Student: The target is a DUF4253 domain-containing protein: MSIEDLYDFECVPLNNEIDIDVLFEKMIEDGKEKEYTPIIVIDEKVGLLRKNIDMITKEYGSLENYREYCLTKYNEIDVNQFFDFRKSEISELLKELIDLEDDFYDYKHFRPIMNIDIFHEYNKVYIAKIPTIKPYEVFAYIPIGGFNDCPRDEEHIAIAKYWYEKHGIFPIAIGCDTVQYSVKNLTKDGKKFDDLCIELVFYCEDIIIQGYETLKALKDVLKRSTIVLFWWD

The starting minibinder is: KRRYLYWLMSPEELVERIQSRFEKRMAELSANLEELIEKLESVDDSDDDESSFIKKQIAVVLLQMAVVLESFIKKIEKVIENAQ

The predicted pose of the binder on its target:
């Protein structure tokens, strides 16, 4: 049984002959007219998205019950408290690393992200038509959260709503342990941009630890990118 | 670098995956450190500004290595805690 058979919304399967970036942009426009939000779903061979749905179904009775729980609960999430908690968990060593503003470290090794990453050609990729005009609600339909450092799905919704309203950024792809956001419309200077970059670290500290190494490098890459990729252990 | 969902794996499998990622990241940082040390050794002893600049770069790499190690320990502690 394919993962798309577990959803109650339409999924368009993709193959390696389709330009996913072009099709996705067309579907964004189509969704405005037909009142859906397209989201790319990356189904890896290990089947972890399906396994997570199986666990949710056992705990909540159905995926639809869990969706209603998330769509109700995200309104109770205080995003500032979430970021304050994550800030309090950042070690002194990591804090020192992210406070580096000096140009003496070479950042030219980091390529901008301009295209959606499917990670492996053998991954099954779908574009889901989520029946909502609120892009941040997609996490209630494609659940991935609540393991280790990954935010719970209702926290993903609340943060995505906050970022959408403040910066015009929104999720575009969801894998079993990854999220990709469009930052195409992001204003990439000033205090709001600086604050966002710090919030990205609170959301996913591995973007520094295993990714861009310093906050300055993260800022430099984002200025040249249309997509930001997050992943959690 | 790809990550796998943790709740569907044995603690041993989780540790192996976290350790593999740590080893790869540490190898990358170690290579950067070696390159910077070679640059420092080739700098004219009288060029204090260039020498100081490279020493600062080395300090950053050492800090990065410390952060990676700290993150690895924290993740392993969580695996052990969740297995109990």
């Amino acid at each position: 049984m394919s993962i798309e058979d577990l959803y109650d919304f339409e999924c368009v399967p993709l193959n390696n002959e389709i330009d996913i970036d072009v099709l996705f942009e067309k579907m964004i426009e189509d969704g405005k007219e037909k009142e859906y939000t397209p989201i790319i779903v990356i189904d890896e061979k290990v089947g972890l998205l399906r396994k997570n749905i199986d666990m949710i179904t056992k705990e909540y009775g159905s995926l639809e019950n869990y969706r209603e729980y998330c769509l109700t609960k995200y309104n109770e999430i205080d995003v500032n408290q979430f970021f304050d908690f994550r800030k309090s968990e950042i070690s002194e060593l990591l804090k020192e690393l992210i406070d580096l503003e000096d140009d003496f470290y070479d950042y030219k090794h980091f390529r901008p992200i301009m295209n959606i990453d499917i990670f492996h050609e053998y991954n099954k990729v779908y574009i889901a038509k989520i029946p909502t005009i609120k892009p941040y609600e997609v996490f209630a339909y494609i659940p991935i959260g609540g393991f280790n450092d990954c935010p719970r799905d209702e926290e993903h919704i609340a943060i995505a709503k906050y970022w959408y309203e403040k910066h015009g950024i929104f999720p575009i792809a969801i894998g079993c342990d990854t999220v990709q956001y469009s930052v195409k419309n992001l204003t990439k200077d000033g205090k709001k941009f600086d604050d966002l970059c710090i919030e990205l670290v609170f959301y996913c500290e591995d973007i520094i630890i295993q990714g861009y190494e310093t906050l300055k490098a993260l800022k430099d890459v984002l200025k040249r990118s249309t997509i930001v990729l997050f992943w959690w252990d | 670098k790809r990550r796998y969902l943790y709740w569907l794996m044995s603690p041993e499998e989780l540790v192996e995956r976290i350790q593999s990622r740590f080893e790869k990241r540490m190898a990358e940082l170690s290579a950067n450190l070696e390159e910077l040390i070679e640059k420092l050794e080739s700098v004219d002893d009288s060029d204090d500004d260039e020498s100081s600049f490279i020493k600062k770069q080395i300090a950053v790499v050492l800090l990065q290595m410390a952060v990676v190690l700290e993150s690895f320990i924290k993740k392993i502690e969580k695996v052990i805690e969740n297995a109990q």

Tutor: All structures and binding effects here are computed predictions, not measurements.

Student: After R3E/N32M/Q64E, does the binder attach better?

Tutor: No, it is predicted to attach less well. E3, like R3, finds no lasting partner, M32 reaches target Y105, and the binder shifts. On helix 2, E64 still lies against target L97 and E213, so repulsion between the glutamates may contribute.

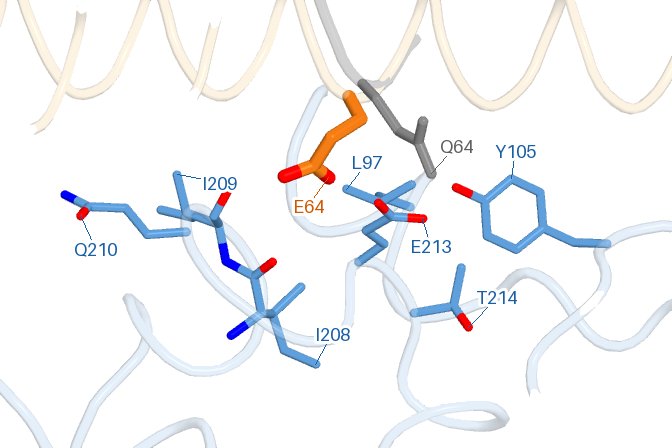
Q64E near target L97 and E213, with the old side chain gray, the new one orange and target residues blue. Here and below, any dashes link polar atoms that lie close in one sampled model; the text counts only contacts that most of the models share.

Student: If we make Y4S/L5M/W7D, do we lose affinity?

Tutor: No, predicted affinity holds. In the binder's N-terminal loop, S4 grazes the target, M5 keeps leucine's contacts with target L48 and F147, and D7 replaces tryptophan against target M55. The binder repositions and its R3 pairs with target D153, perhaps offsetting the lost ring.

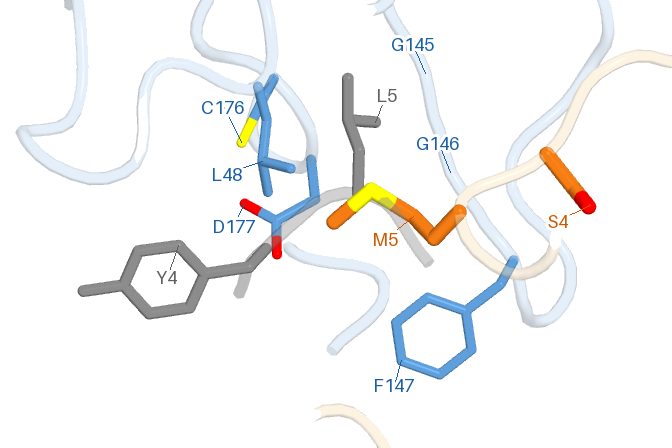
L5M and Y4S near target L48, G146 and F147.

Student: Does binding get worse or better with R2S/R3N/L63F?

Tutor: Worse, most likely. The previously unengaged positions 2 and 3 now lie near target G146. On helix 2, F63 meets the same target residues as leucine: L93, E96 and L97. The ring might fit poorly, but the contacts show no clear cause.

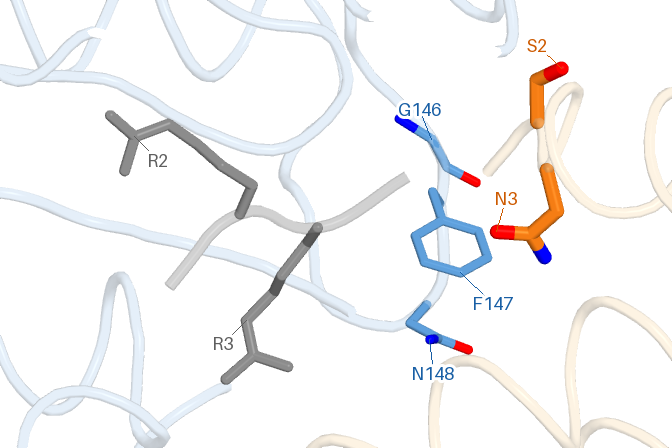
R3N and R2S near target G146, F147 and N148.

Student: Should I order R3L/Y4S to get better binding than the parent, our best design so far?

Tutor: Predicted binding is about the same. L3 gains a hydrophobic contact with target M55 and S4 brushes target G146, without evident benefit. We keep the starting design.

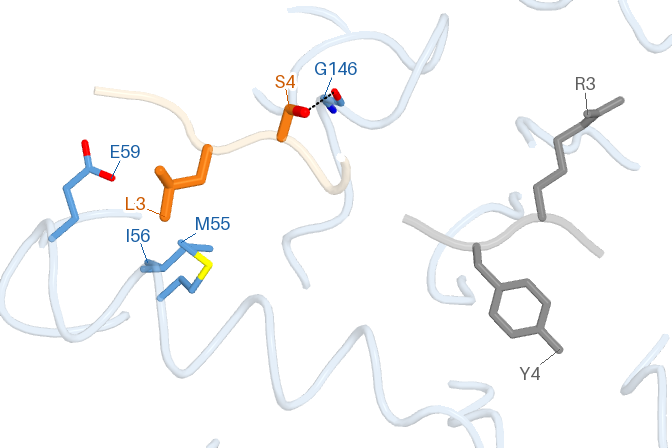
R3L and Y4S near target M55 and G146.

Student: Your verdict on L5M/L8Y/R25K: tighter, looser or the same?

Tutor: Tighter, by prediction, so this becomes the parent. On helix 1, K25 preserves arginine's salt bridge to target E213 but hydrogen-bonds to the backbone of target Q210 and G211 instead of I209. In the loop, M5 keeps target F147 but loses L48, while Y8 keeps target K51 but loses M55. Binder V61 and Q64 also reach target Y105. Lysine may suit those backbone carbonyls, though the three changes share the credit.

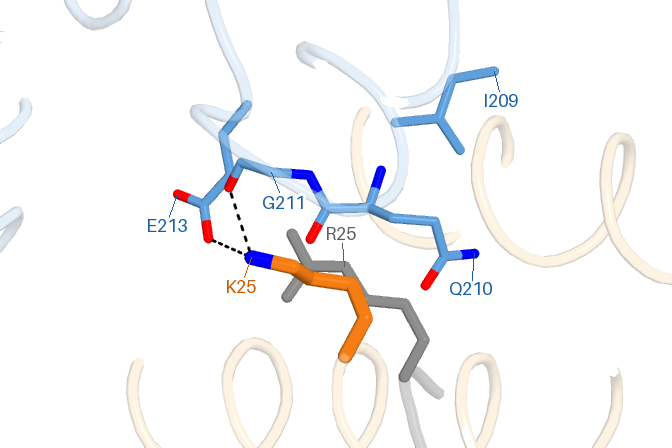
R25K beside target I209, Q210, G211 and E213.

Student: Does Y4R/F53Y/Q57V make it attach better?

Tutor: No, it is expected to attach about as before. Where tyrosine only skimmed the surface, R4 hydrogen-bonds to target N52 and pairs with D153. On helix 2, however, Y53 loosens its contact with target F104, and V57 trades a hydrogen bond to that residue's backbone for contact with target Y105. Gains and losses may cancel.

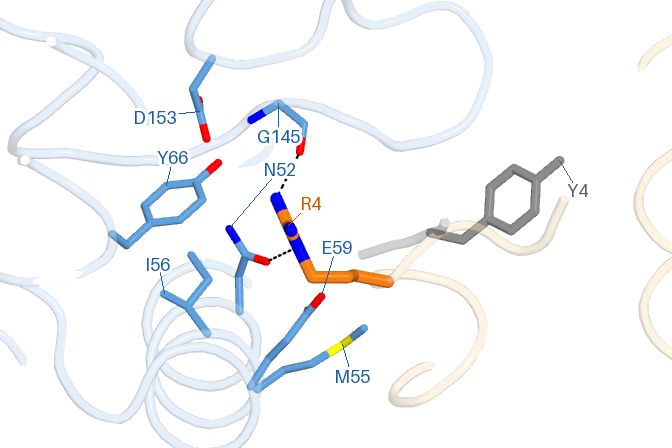
Y4R among target N52, M55, I56 and D153.

Student: Does Y4F/K25T/K75Q cost us affinity?

Tutor: Yes, predicted affinity falls sharply. F4 settles against target N52 and M55, but the short, neutral T25 loses lysine's backbone hydrogen bonds and its bridge to target E213. On helix 2, Q75 gives up salt bridges to target D206 and D233. Removing two positive charges from an acidic surface is the likely cause.

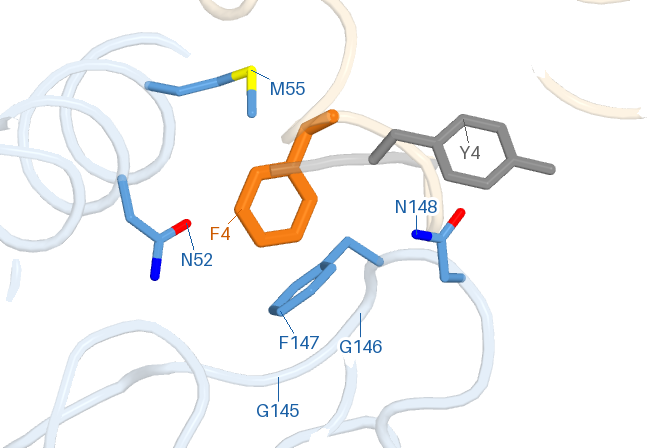
Y4F beside target N52 and M55.

Student: Is binding worse or better with Q57F/S71W?

Tutor: Probably worse. F57 touches target F104 and Y105 but cannot make glutamine's hydrogen bond. W71 keeps serine's contact with target I209 and adds Q210 and a hydrogen bond to D206. Meanwhile binder I18 leaves target D233 and binder R21 loses its bridge to target D177, suggesting the added bulk disturbs helix 1.

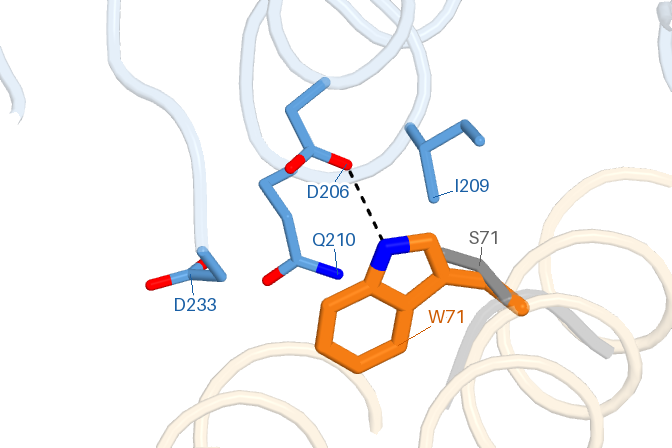
S71W near target D206, I209, Q210 and D233.

Student: Would V60L/L63I be a better order than the parent?

Tutor: Neither better nor worse, as modelled. L60 adds target Y105 to valine's partners, L100 and F104, although binder V61 and Q64 lose that tyrosine. I63 keeps target L97 but leaves E96. This hydrophobic stretch seems to tolerate modest aliphatic swaps.

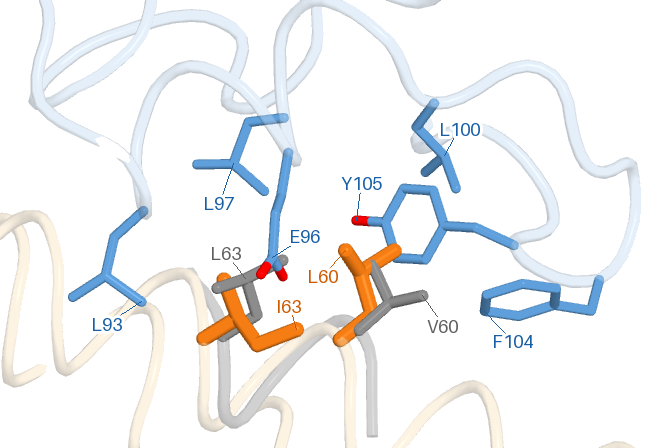
V60L and L63I facing target E96, L97, L100, F104 and Y105.

Student: Tighter, looser or the same for R3H/L63V/Q64F?

Tutor: Much looser, the prediction says. H3, like arginine, hardly engages, and V63 retains only target L97. F64 loses glutamine's hydrogen bond to target Y105 and lies against L97, I209 and E213, while binder V68 loses target I209. The ring may crowd its neighbour and offers the acid no polar partner, though the smaller V63 could also matter.

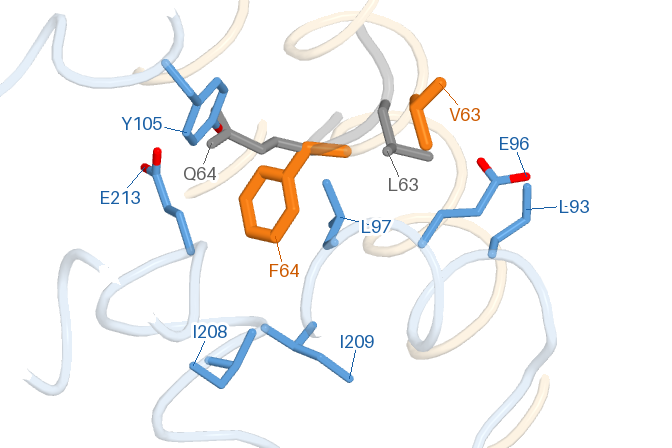
Q64F and L63V near target L97, Y105, I209 and E213.

Student: Does it attach better after K25R/L29M?

Tutor: No, less well in the prediction. R25 still pairs with target E213, but its backbone hydrogen bonding returns from target Q210 and G211 to I209. M29 loses leucine's faint contacts. Charge alone seems insufficient at 25, although L29M prevents a clean comparison.

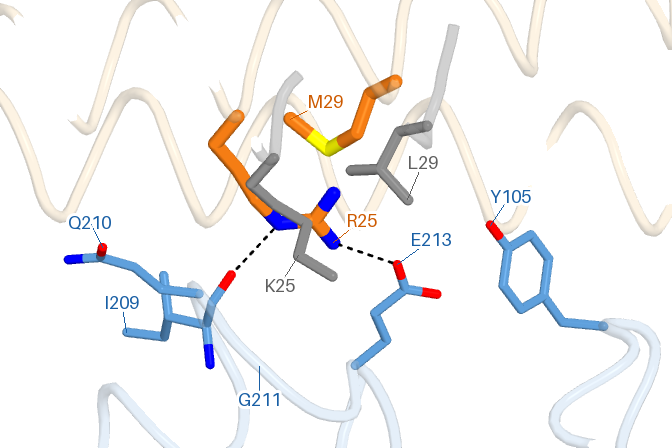
K25R and L29M near target I209, Q210, G211 and E213.

Student: Do we lose affinity with R17K/K25E?

Tutor: Yes, computed affinity drops. On helix 1, K17 keeps arginine's bridge to target D177 but loses the one to E44. E25 still touches target Q210, but a carboxylate can neither donate hydrogen bonds to backbone carbonyls nor pair with target E213. Both losses plausibly count.

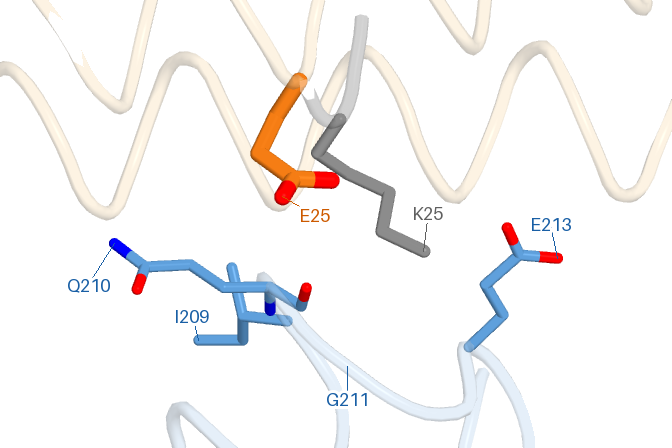
K25E beside target Q210, G211 and E213.

Student: Which way does binding go with Q64K/V68L?

Tutor: It most likely improves, and we carry both changes forward. K64 gives up glutamine's hydrogen bond to target Y105, stays against L97 and forms a salt bridge with E213. Lysine offers a hydrocarbon stem for the leucine and a charged tip for the acid. The larger L68 keeps valine's contact with target I209 and may fill the space better, so either change could be responsible.

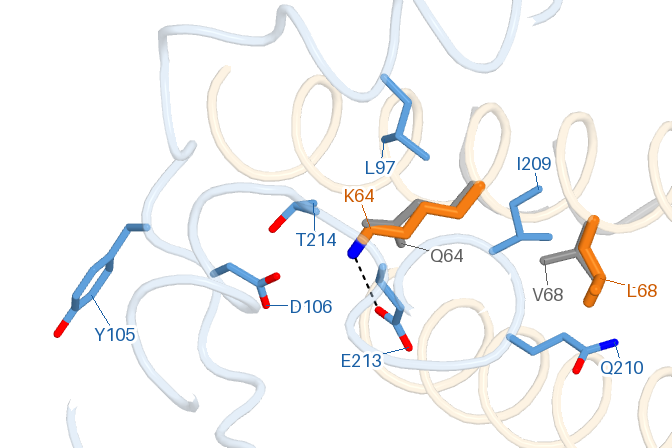
Q64K and V68L near target L97, I209 and E213.

Student: If I order R2F/M5D, does it bind better or worse than this parent?

Tutor: About the same, by prediction. F2 loses arginine's hydrogen bonds to the backbone of target N148 and C150, but also escapes the like charge of target R86. D5 abandons methionine's contact with target F147. These loop contacts appear dispensable.

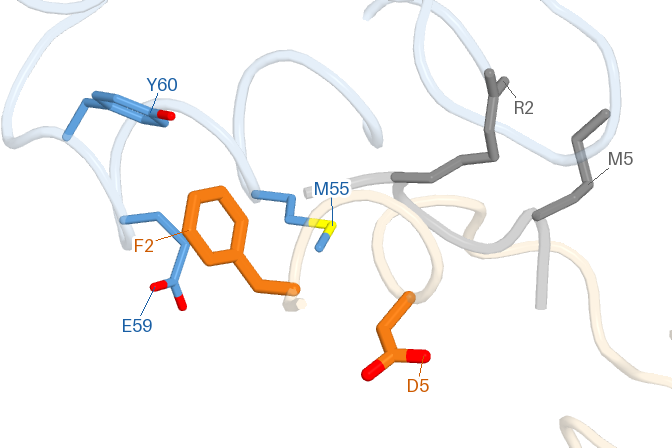
R2F and M5D near target M55 and E59.

Student: What is the verdict on R3V/K25S?

Tutor: Predicted to be looser. V3 loses the backbone hydrogen bond that R3 makes to target G146 in this parent. S25 hydrogen-bonds to target Q210 but gives up G211 and the bridge to E213. Given the loop's tolerance, I suspect the missing lysine.

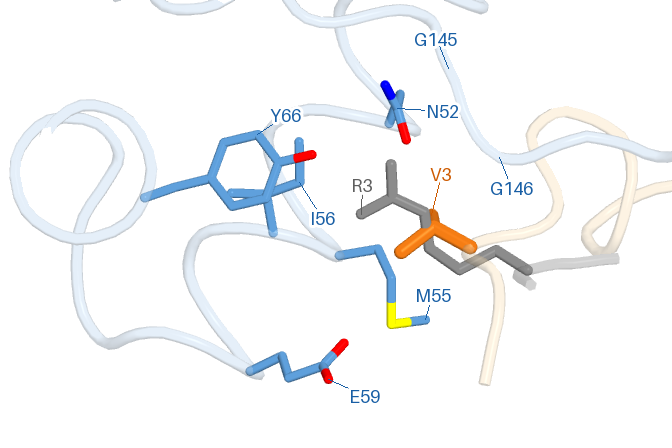
R3V near target N52, M55, E59 and G146.

Student: Does R21D/K39L/K78D help it attach?

Tutor: No, it is predicted to attach far less well. On helix 1, R21 bridges target D177 and D233, rests against W231 and hydrogen-bonds to the W232 backbone. D21 loses all that and puts a negative charge beside target D233. D78 forfeits helix 2's bridge to target D149, while L39 drops only a faint contact with target Y107. The charge reversals probably dominate.

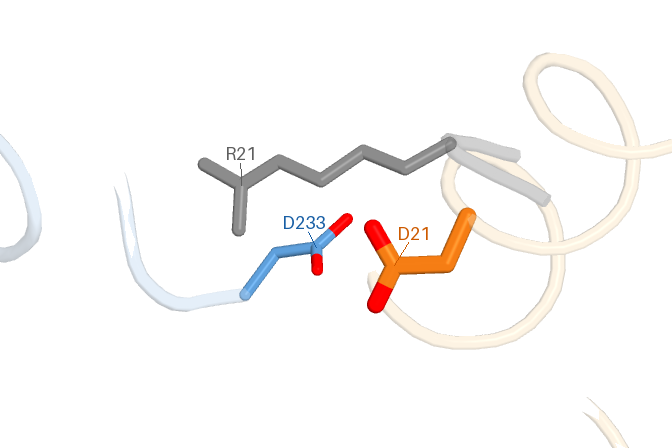
R21D beside target D233.

Student: Is affinity lost with R2Y/L29F/K64R?

Tutor: Yes, predicted affinity declines. Y2 loses arginine's contacts, and F29 touches target E213 as leucine does. R64 keeps lysine's salt bridge and adds target Y105, but binder V60 loses target F104 and binder R21 loses target W231. Bulkier side chains may unsettle the helices, though no single cause is clear.

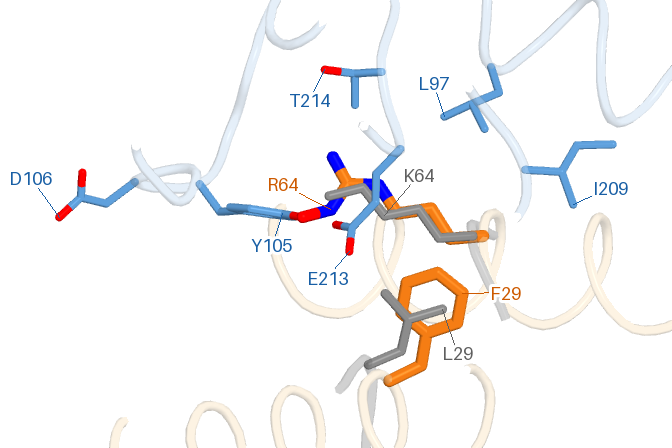
K64R and L29F near target L97, Y105 and E213.

Student: Which design is best overall?

Tutor: The one carrying L5M/L8Y/R25K and Q64K/V68L, with a confidently modelled interface and better predicted binding than the start: KRRYMYWYMSPEELVERIQSRFEKKMAELSANLEELIEKLESVDDSDDDESSFIKKQIAVVLLKMAVLLESFIKKIEKVIENAQ

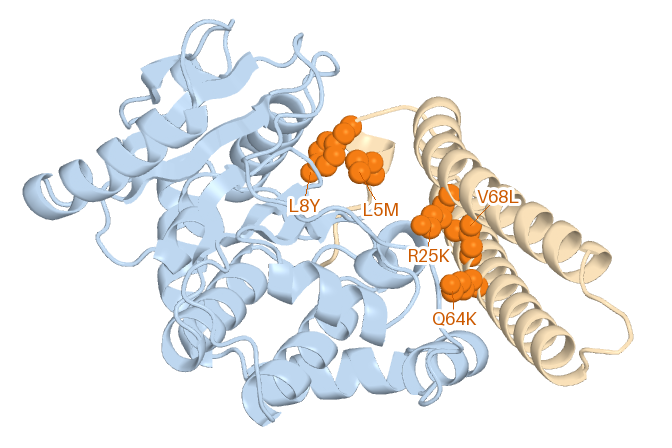
The final complex, with the target pale blue, the binder pale orange and side chains that differ from the start as orange spheres.

Student: What does this target want from a binder?

Tutor: The predictions favor positive side chains facing its acids: binder R17 at target E44 and D177, R21 at D177 and D233, K25 and K64 at E213, K75 at D206 and D233, and K78 at D149. Lysine looks preferable to arginine at binder 25 and perhaps 64, though every comparison includes other changes.

They also favor medium-sized aliphatic residues on helix 2, with binder V60, L63, V67 and L68 covering target L93, L94, L97, L100, F104 and I209. Binder F53 and Q57 hold the edge at target F104, and the N-terminal loop accepts varied chemistry.

They argue against acids at binder 21, 25, 64 and 78, short neutral residues at 25, losing the charge at 75, and large rings at 57, 63, 64 and 71. Extra contacts alone are no guarantee of better predicted binding.